# Nanobody variants against UPF0102 protein CMC5_084890

The target is the UPF0102 protein CMC5_084890 from Myxococcota. The site spans strands and a neighbouring helix, with hydrophobic residues set among several arginines.

Target sequence: MTTPYQQLGVRAECIVAEHLTANGLRILGRNIRVGRIEIDIVAQDEHVIAIIEVRTRGPGSYVRPLDSIDSRKRARLRRAGTILWERSFSRISEVTRMRFDVAAVHFQPDAATIEYIKAAF

Starting nanobody sequence: EVQLVESGGGLVQPGGSLRLSCAASGFSISTYAMGWFRQAPGQEREFVALITSDGSYTDYSDSARGRFTISRDNAKNTVYLQMNSLKPEDTGVYFCAANKTSWWLFPDLYDYWGQGTQVTVSS

Predicted starting complex, target first:
């Protein structure tokens, strides 16, 4: 049995994936490893590949999505995205660019909400 | 030694059905996402179907959706692709692939590949 906080992370990724699909994005992969860097979700939004970082907050706390990911993590994700683009997306003629999104899931005792930031960094 | 061995391909008329099998040896598929890809002559290998390690999620290419069904039997260490309502454009070599702990709709991140089985759909 995983801990309650590990379960929040799994639930958050599922919630974000459902949100993306409901908004017309095609999920291309989840939990992708590029070297030692893990990308939470990769999705296609028309001609754009979105690299999505999922952040979670437990009950009783709040941090703005842009404040929840430090510059070192952002740089690592950009590097992983560049590698993935060169290896995978060069084969997709319809795709023209990439962006980096942040999805913050805030858990309340009886609800969860998403704050989604397109092109957050 | 890790191996994936596909079987069940063959010649079939349009509208027919085939069931492909992919038997794994040297590892347990229970911790791997499994996928099927196909390659027609002169074309790149393309995604057909995937299934997560626990079977809770499947996805299909647009051309396969509604006609093909991926399934897994971890006890037999085997993954299947049931192909119904086959069309000539389904012709190609079908490959089984495995990726540990994650899944991806493109061939470039899969750890293991089978040698492929030929499917030919012709009248």

All structures and effects are computed, not measured, with each effect resting on a model's assessment of the predicted interface. Numbering is sequential along each chain and follows no antibody scheme. Every edit is made to the parent sequence, meaning the best nanobody so far.

At the start, the nanobody's CDR3 loop runs along target residues Ile27 to Ile32 and reaches the helix bearing Leu84, Arg87, Ser88 and Phe89. Nanobody residues Asp59, Tyr60 and Arg65 lie beside target Arg26.

Trial 1. Asp108 to Gly, in CDR3, is predicted to bind worse. The aspartate hydrogen-bonds to target Ser88 and, through its backbone, to Arg87. The variant cannot be placed reliably, but glycine plausibly gives up a polar anchor on the helix.

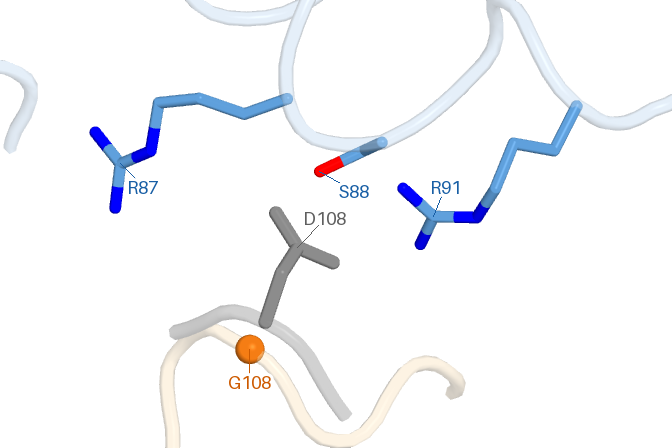
Asp108 to Gly is shown with the old side chain gray, the new residue orange, and target Arg87, Ser88 and Arg91 blue. Here and below, any dashes link polar atoms that lie close in one sampled model; the description keeps to bonds found in a majority of the models.

Trial 2. Asp108 to Tyr also underperforms in silico, and its docking is uncertain. Since neither removing nor enlarging the side chain helps, a compact acid probably suits this arginine-bearing target helix.

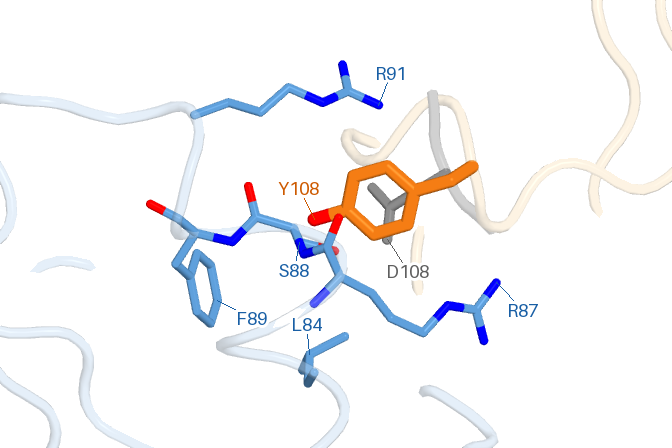
Asp108 to Tyr is overlaid on the parent pose near target Arg87, Ser88 and Arg91.

Trial 3. Ser102 to Arg with Phe106 to Leu, both in CDR3, gives a poorer predicted binder. In the parent, Ser102 rests against target Asn31, and Phe106 against target Leu28, Phe89 and Ile92. No dependable pose emerges. Arginine may be unwelcome beside a basic strand, or leucine may cover the hydrophobic patch less fully.

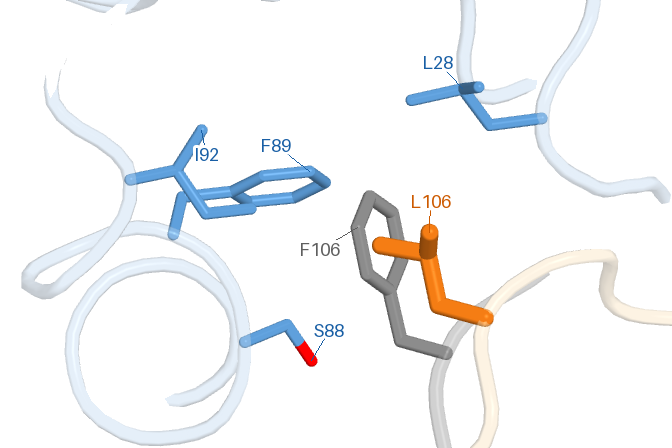
Phe106 to Leu is shown with target Leu28, Ser88, Phe89 and Ile92.

Trial 4. Trp103 to Met with Phe106 to Trp is expected to hurt. Trp103 lies across target Ile27 to Arg30 and shares a backbone hydrogen bond with Arg30. Methionine lacks its flat ring, and tryptophan may be too large at 106, but the uncertain structure cannot distinguish these explanations.

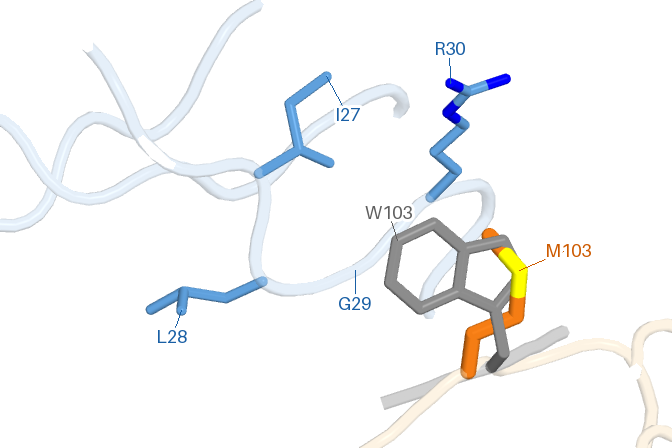
Trp103 to Met is shown along target Ile27 to Arg30.

Trial 5. With Pro107 changed to Gly, the nanobody is less likely to bind, by the model. This CDR3 proline has no persistent target contact and the variant has no clear placement, so contacts do not explain the result. Proline may help hold the loop's shape.

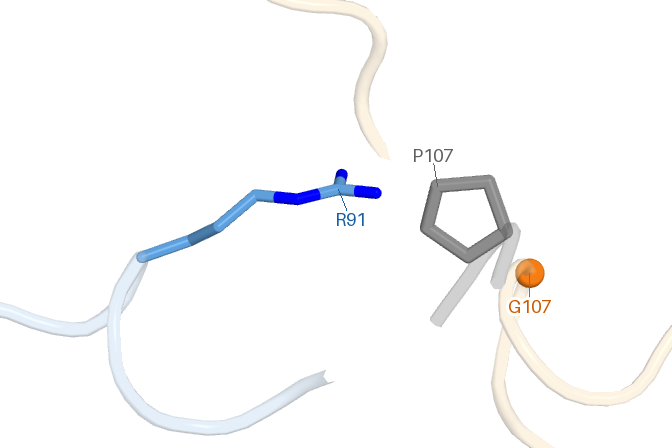
Pro107 to Gly is overlaid on the parent pose near target Arg91.

Trial 6. Trp104 to Leu with Phe106 to His is predicted to bind worse. Trp104 bridges strands and helix, touching target Leu28, Gly29, Ile32, Val42, Leu84 and Phe89. The new arrangement is unresolved, though a smaller residue at 104 and a more polar one at 106 would likely erode this hydrophobic core.

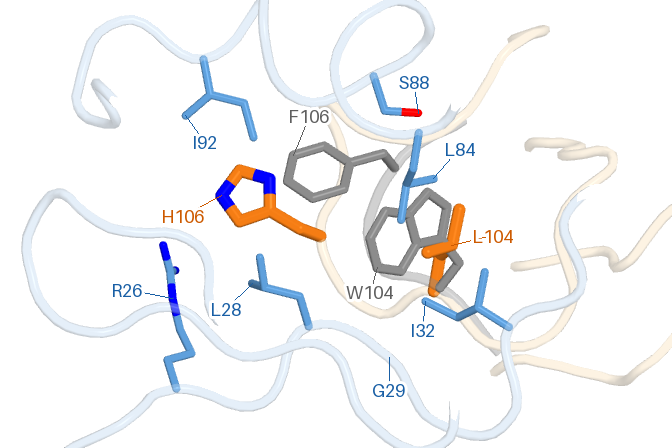
Trp104 to Leu and Phe106 to His appear with target Leu28, Ile32, Leu84 and Ile92.

Trial 7. Leu105 to Val performs about the same in silico, so the parent sequence stays. Both residues touch target Leu28 and hydrogen-bond to it backbone to backbone, although the nanobody's Phe106 now loses its Leu28 contact. A main-chain bond can presumably tolerate a shorter aliphatic side chain.

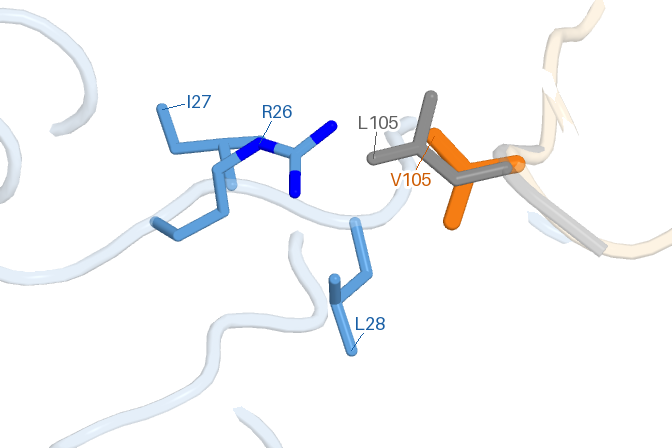
Leu105 to Val is shown with target Arg26, Ile27 and Leu28.

Trial 8. Ser102 to Gly is predicted to bind far better and is carried forward. Simple contact with target Asn31 becomes a hydrogen bond between backbones. The nanobody's Thr101 also gains a bond to the Asn31 backbone, and its Leu109 meets target Ile32. Glycine's small size and conformational freedom probably let the loop settle against the strand.

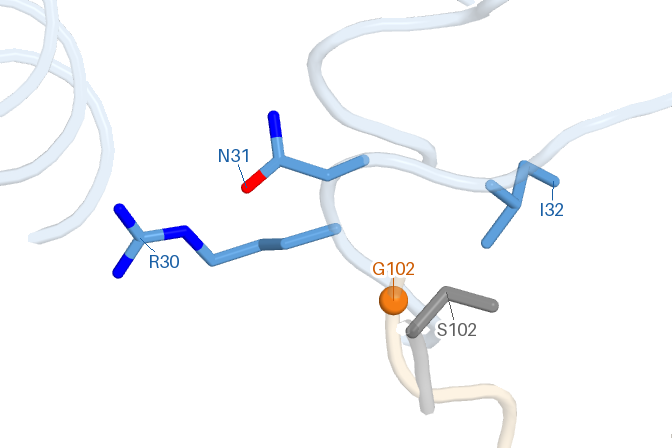
Ser102 to Gly is shown with target Arg30, Asn31 and Ile32.

Trial 9. Asp59 to Glu, in CDR2, with Thr101 to Ser, in CDR3, gives a better predicted binder and the new parent sequence. Residue 101 trades its bond to target Asn31 for contact with Ile32, while keeping Arg33. Residue 59, by now only grazing target Arg26, loses steady contact, and the nanobody's Arg65 no longer sits near that arginine. Reduced repulsion may contribute, but neither edit is isolated.

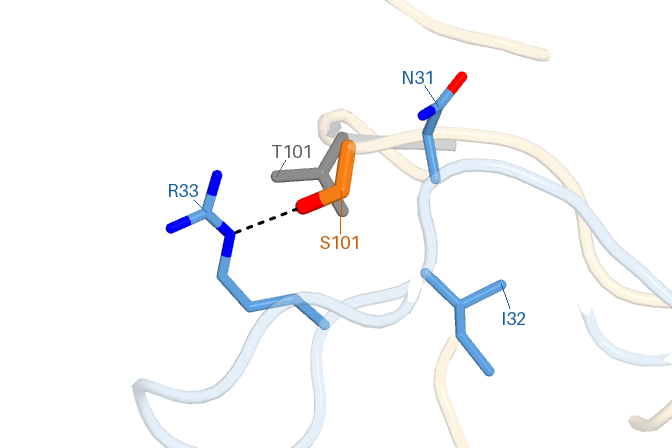
Thr101 to Ser is shown with target Asn31, Ile32 and Arg33.

Trial 10. Ser101 to Gly, Leu105 to His and Phe106 to Met together underperform badly in silico. The parent residues touch target Ile32 and Arg33 from position 101, Leu28 from 105, and Leu28, Ser88 and Ile92 from 106. Without a reliable pose, poorer hydrophobic cover of Leu28 is only one possible cause.

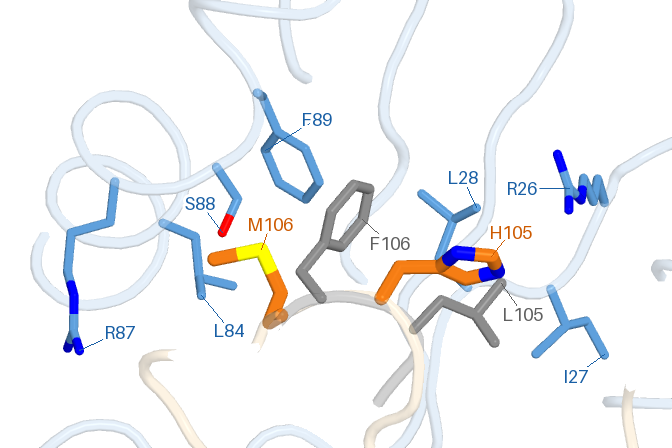
Phe106 to Met and Leu105 to His are overlaid on the parent pose near target Leu28, Ser88 and Phe89.

Trial 11. Gly102 to Leu with Trp103 to Gln is far less likely to bind, by the model. Both parent residues pair with the target backbone, at Asn31 and Arg30 respectively. The variant finds no settled position. Leucine may crowd the strand, while glutamine offers it no aromatic face.

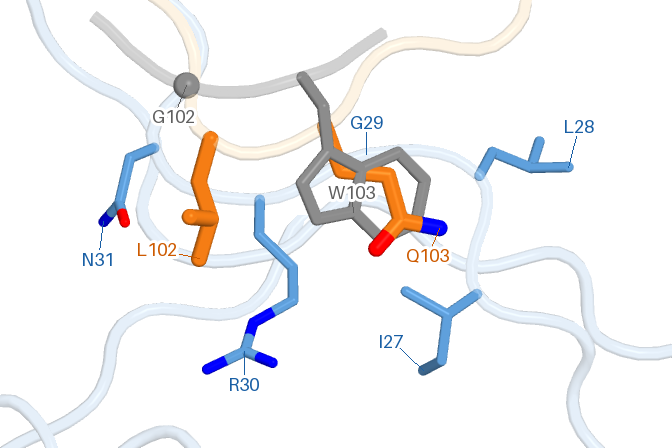
Trp103 to Gln and Gly102 to Leu are shown along target Ile27 to Asn31.

Trial 12. Ser101 to Phe, Gly102 to Pro and Leu109 to Tyr make a much poorer predicted binder. Its geometry is uncertain, but proline restricts the backbone and lacks an amide hydrogen, which could disrupt pairing with target Asn31. The new rings may also crowd target Ile32, which Ser101 and Leu109 both touch in the parent.

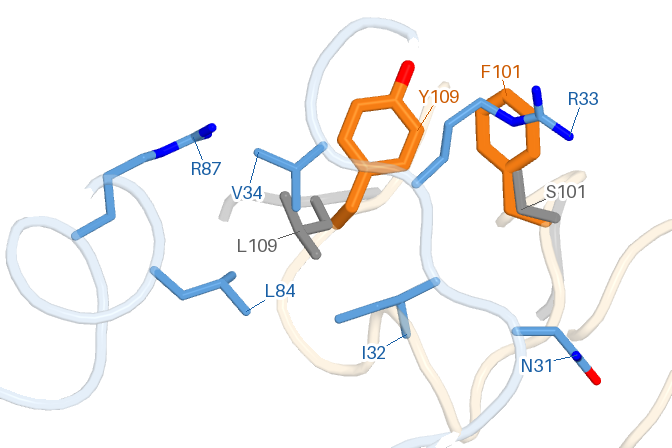
Leu109 to Tyr and Ser101 to Phe are overlaid on the parent pose near target Ile32, Arg33 and Leu84.

Trial 13. Ser101 to Thr, Trp104 to Pro and Leu109 to Trp are expected to hurt greatly. No trustworthy complex results. Earlier parents tolerate Thr101, so suspicion falls mainly on losing the central tryptophan or adding bulk against target Ile32.

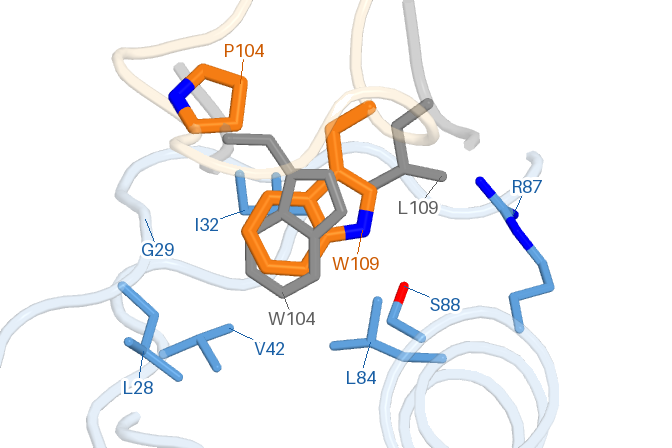
Leu109 to Trp and Trp104 to Pro appear with target Leu28, Ile32, Val42 and Leu84.

Trial 14. Asn99 to Leu, Ser101 to Gly and Leu105 to Val, all in CDR3, outperform the parent sequence in silico and are carried forward. Position 99 has no stable target contact before or after, 101 gives up target Ile32 and Arg33, and 105 keeps its hold on target Leu28. Framework Asp62 gains a salt bridge to target Arg26, although nanobody Arg65 also returns nearby. The benefit may be indirect and cannot be assigned to one edit.

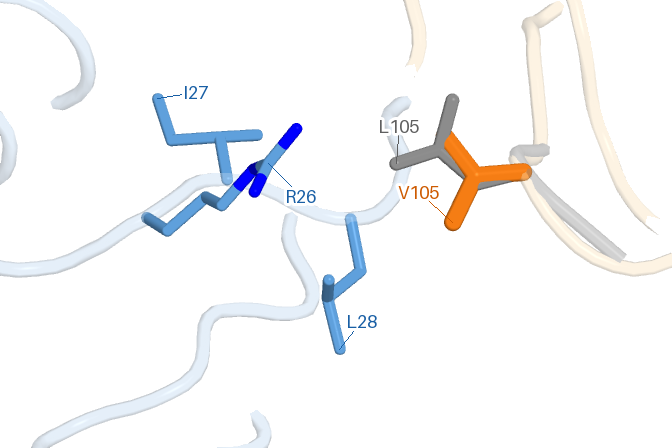
Leu105 to Val is shown beside target Arg26, Ile27 and Leu28.

Trial 15. The variant with Val105 to Ser, Asp108 to Gly and Leu109 to Ile is predicted to bind worse. Ser105 keeps the backbone bond to target Leu28 but replaces packing with a further hydrogen bond. Gly108 loses the bonds to target Arg87 and Ser88, which in this parent include a salt bridge to Arg87. Ile109 still touches target Ile32 and Leu84, while the nanobody's Gly102 loses its bond to target Asn31. Trial 1 suggests that the edit at 108 contributes.

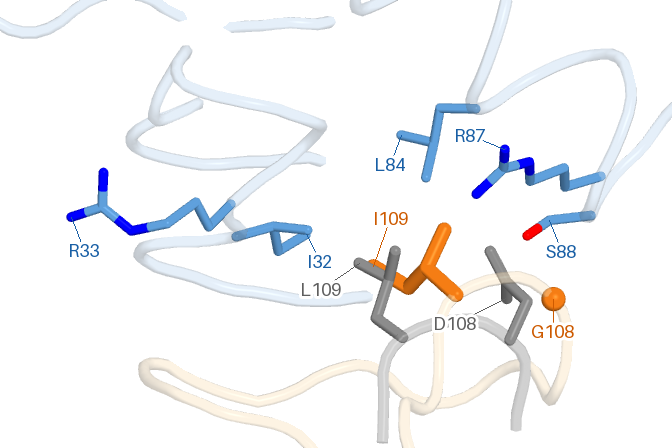
Leu109 to Ile and Asp108 to Gly appear with target Ile32, Leu84, Arg87 and Ser88.

Trial 16. Glu59 to Tyr with Asp108 to His yields a poorer predicted binder. The parent's salt bridges, from Glu59 to target Arg26 and from Asp108 to target Arg87, give way to hydrogen bonds, and the bond to target Ser88 disappears. Nanobody Arg65 moves clear of Arg26, but this apparently does not offset the lost charge pairing.

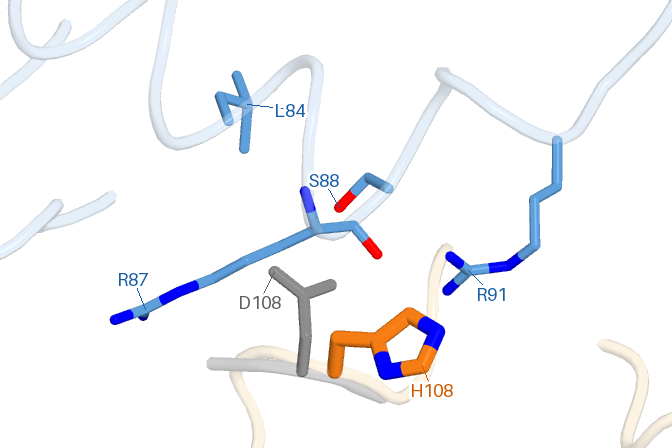
Asp108 to His is shown with target Leu84, Arg87, Ser88 and Arg91.

Trial 17. Trp103 to Gln with Asp108 to Gln is predicted to bind far worse. Gln103 keeps the backbone bond to target Arg30 but no longer reaches Ile27 or Leu28. Neutral Gln108 only brushes the target helix, and the nanobody's Gly102 loses its bond to target Asn31. Loosening at both strand and helix may explain the large drop.

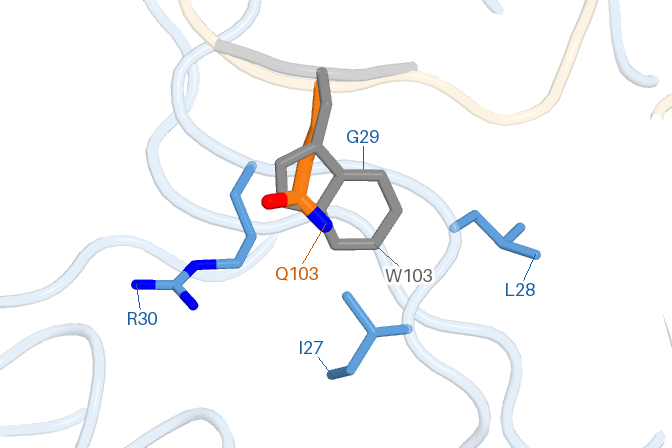
Trp103 to Gln is shown along target Ile27 to Arg30.

The best design is that of trial 14, which is predicted to bind far better than the start and has a confidently modelled interface. Its net edits are Asp59 to Glu, Asn99 to Leu, Thr101 to Gly, Ser102 to Gly and Leu105 to Val.

Final sequence: EVQLVESGGGLVQPGGSLRLSCAASGFSISTYAMGWFRQAPGQEREFVALITSDGSYTEYSDSARGRFTISRDNAKNTVYLQMNSLKPEDTGVYFCAALKGGWWVFPDLYDYWGQGTQVTVSS

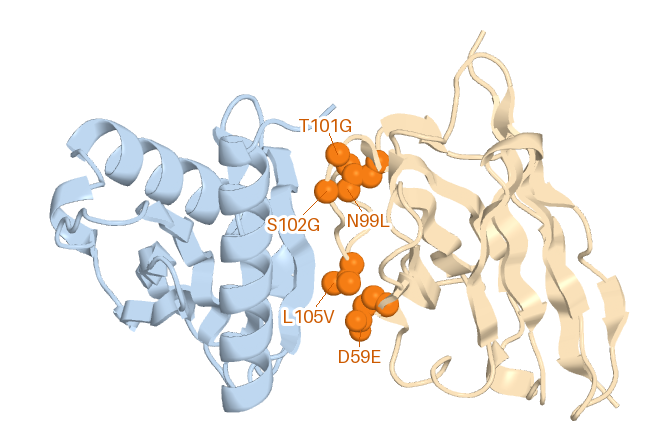
The final complex shows the target in pale blue and the nanobody in pale orange, with side chains that differ from the start as orange spheres.

The predictions favor a CDR3 whose backbone at 102, 103 and 105 pairs with target Asn31, Arg30 and Leu28. Glycine at 102 is the clearest single gain, and either leucine or valine serves at 105. The nanobody's Trp103, Trp104, Phe106 and Leu109 cover the hydrophobic surface from strand to helix, though they are tested only in combined edits.

Around that core, the predictions favor acids facing the target's arginines: Asp108 at Arg87, Glu59 and Asp62 at Arg26, and the untested framework Glu44 at Arg91. They argue against bulk or proline at 102, replacing the aromatic residues, large rings at 109, glycine in place of Pro107, and removing the charge at 108.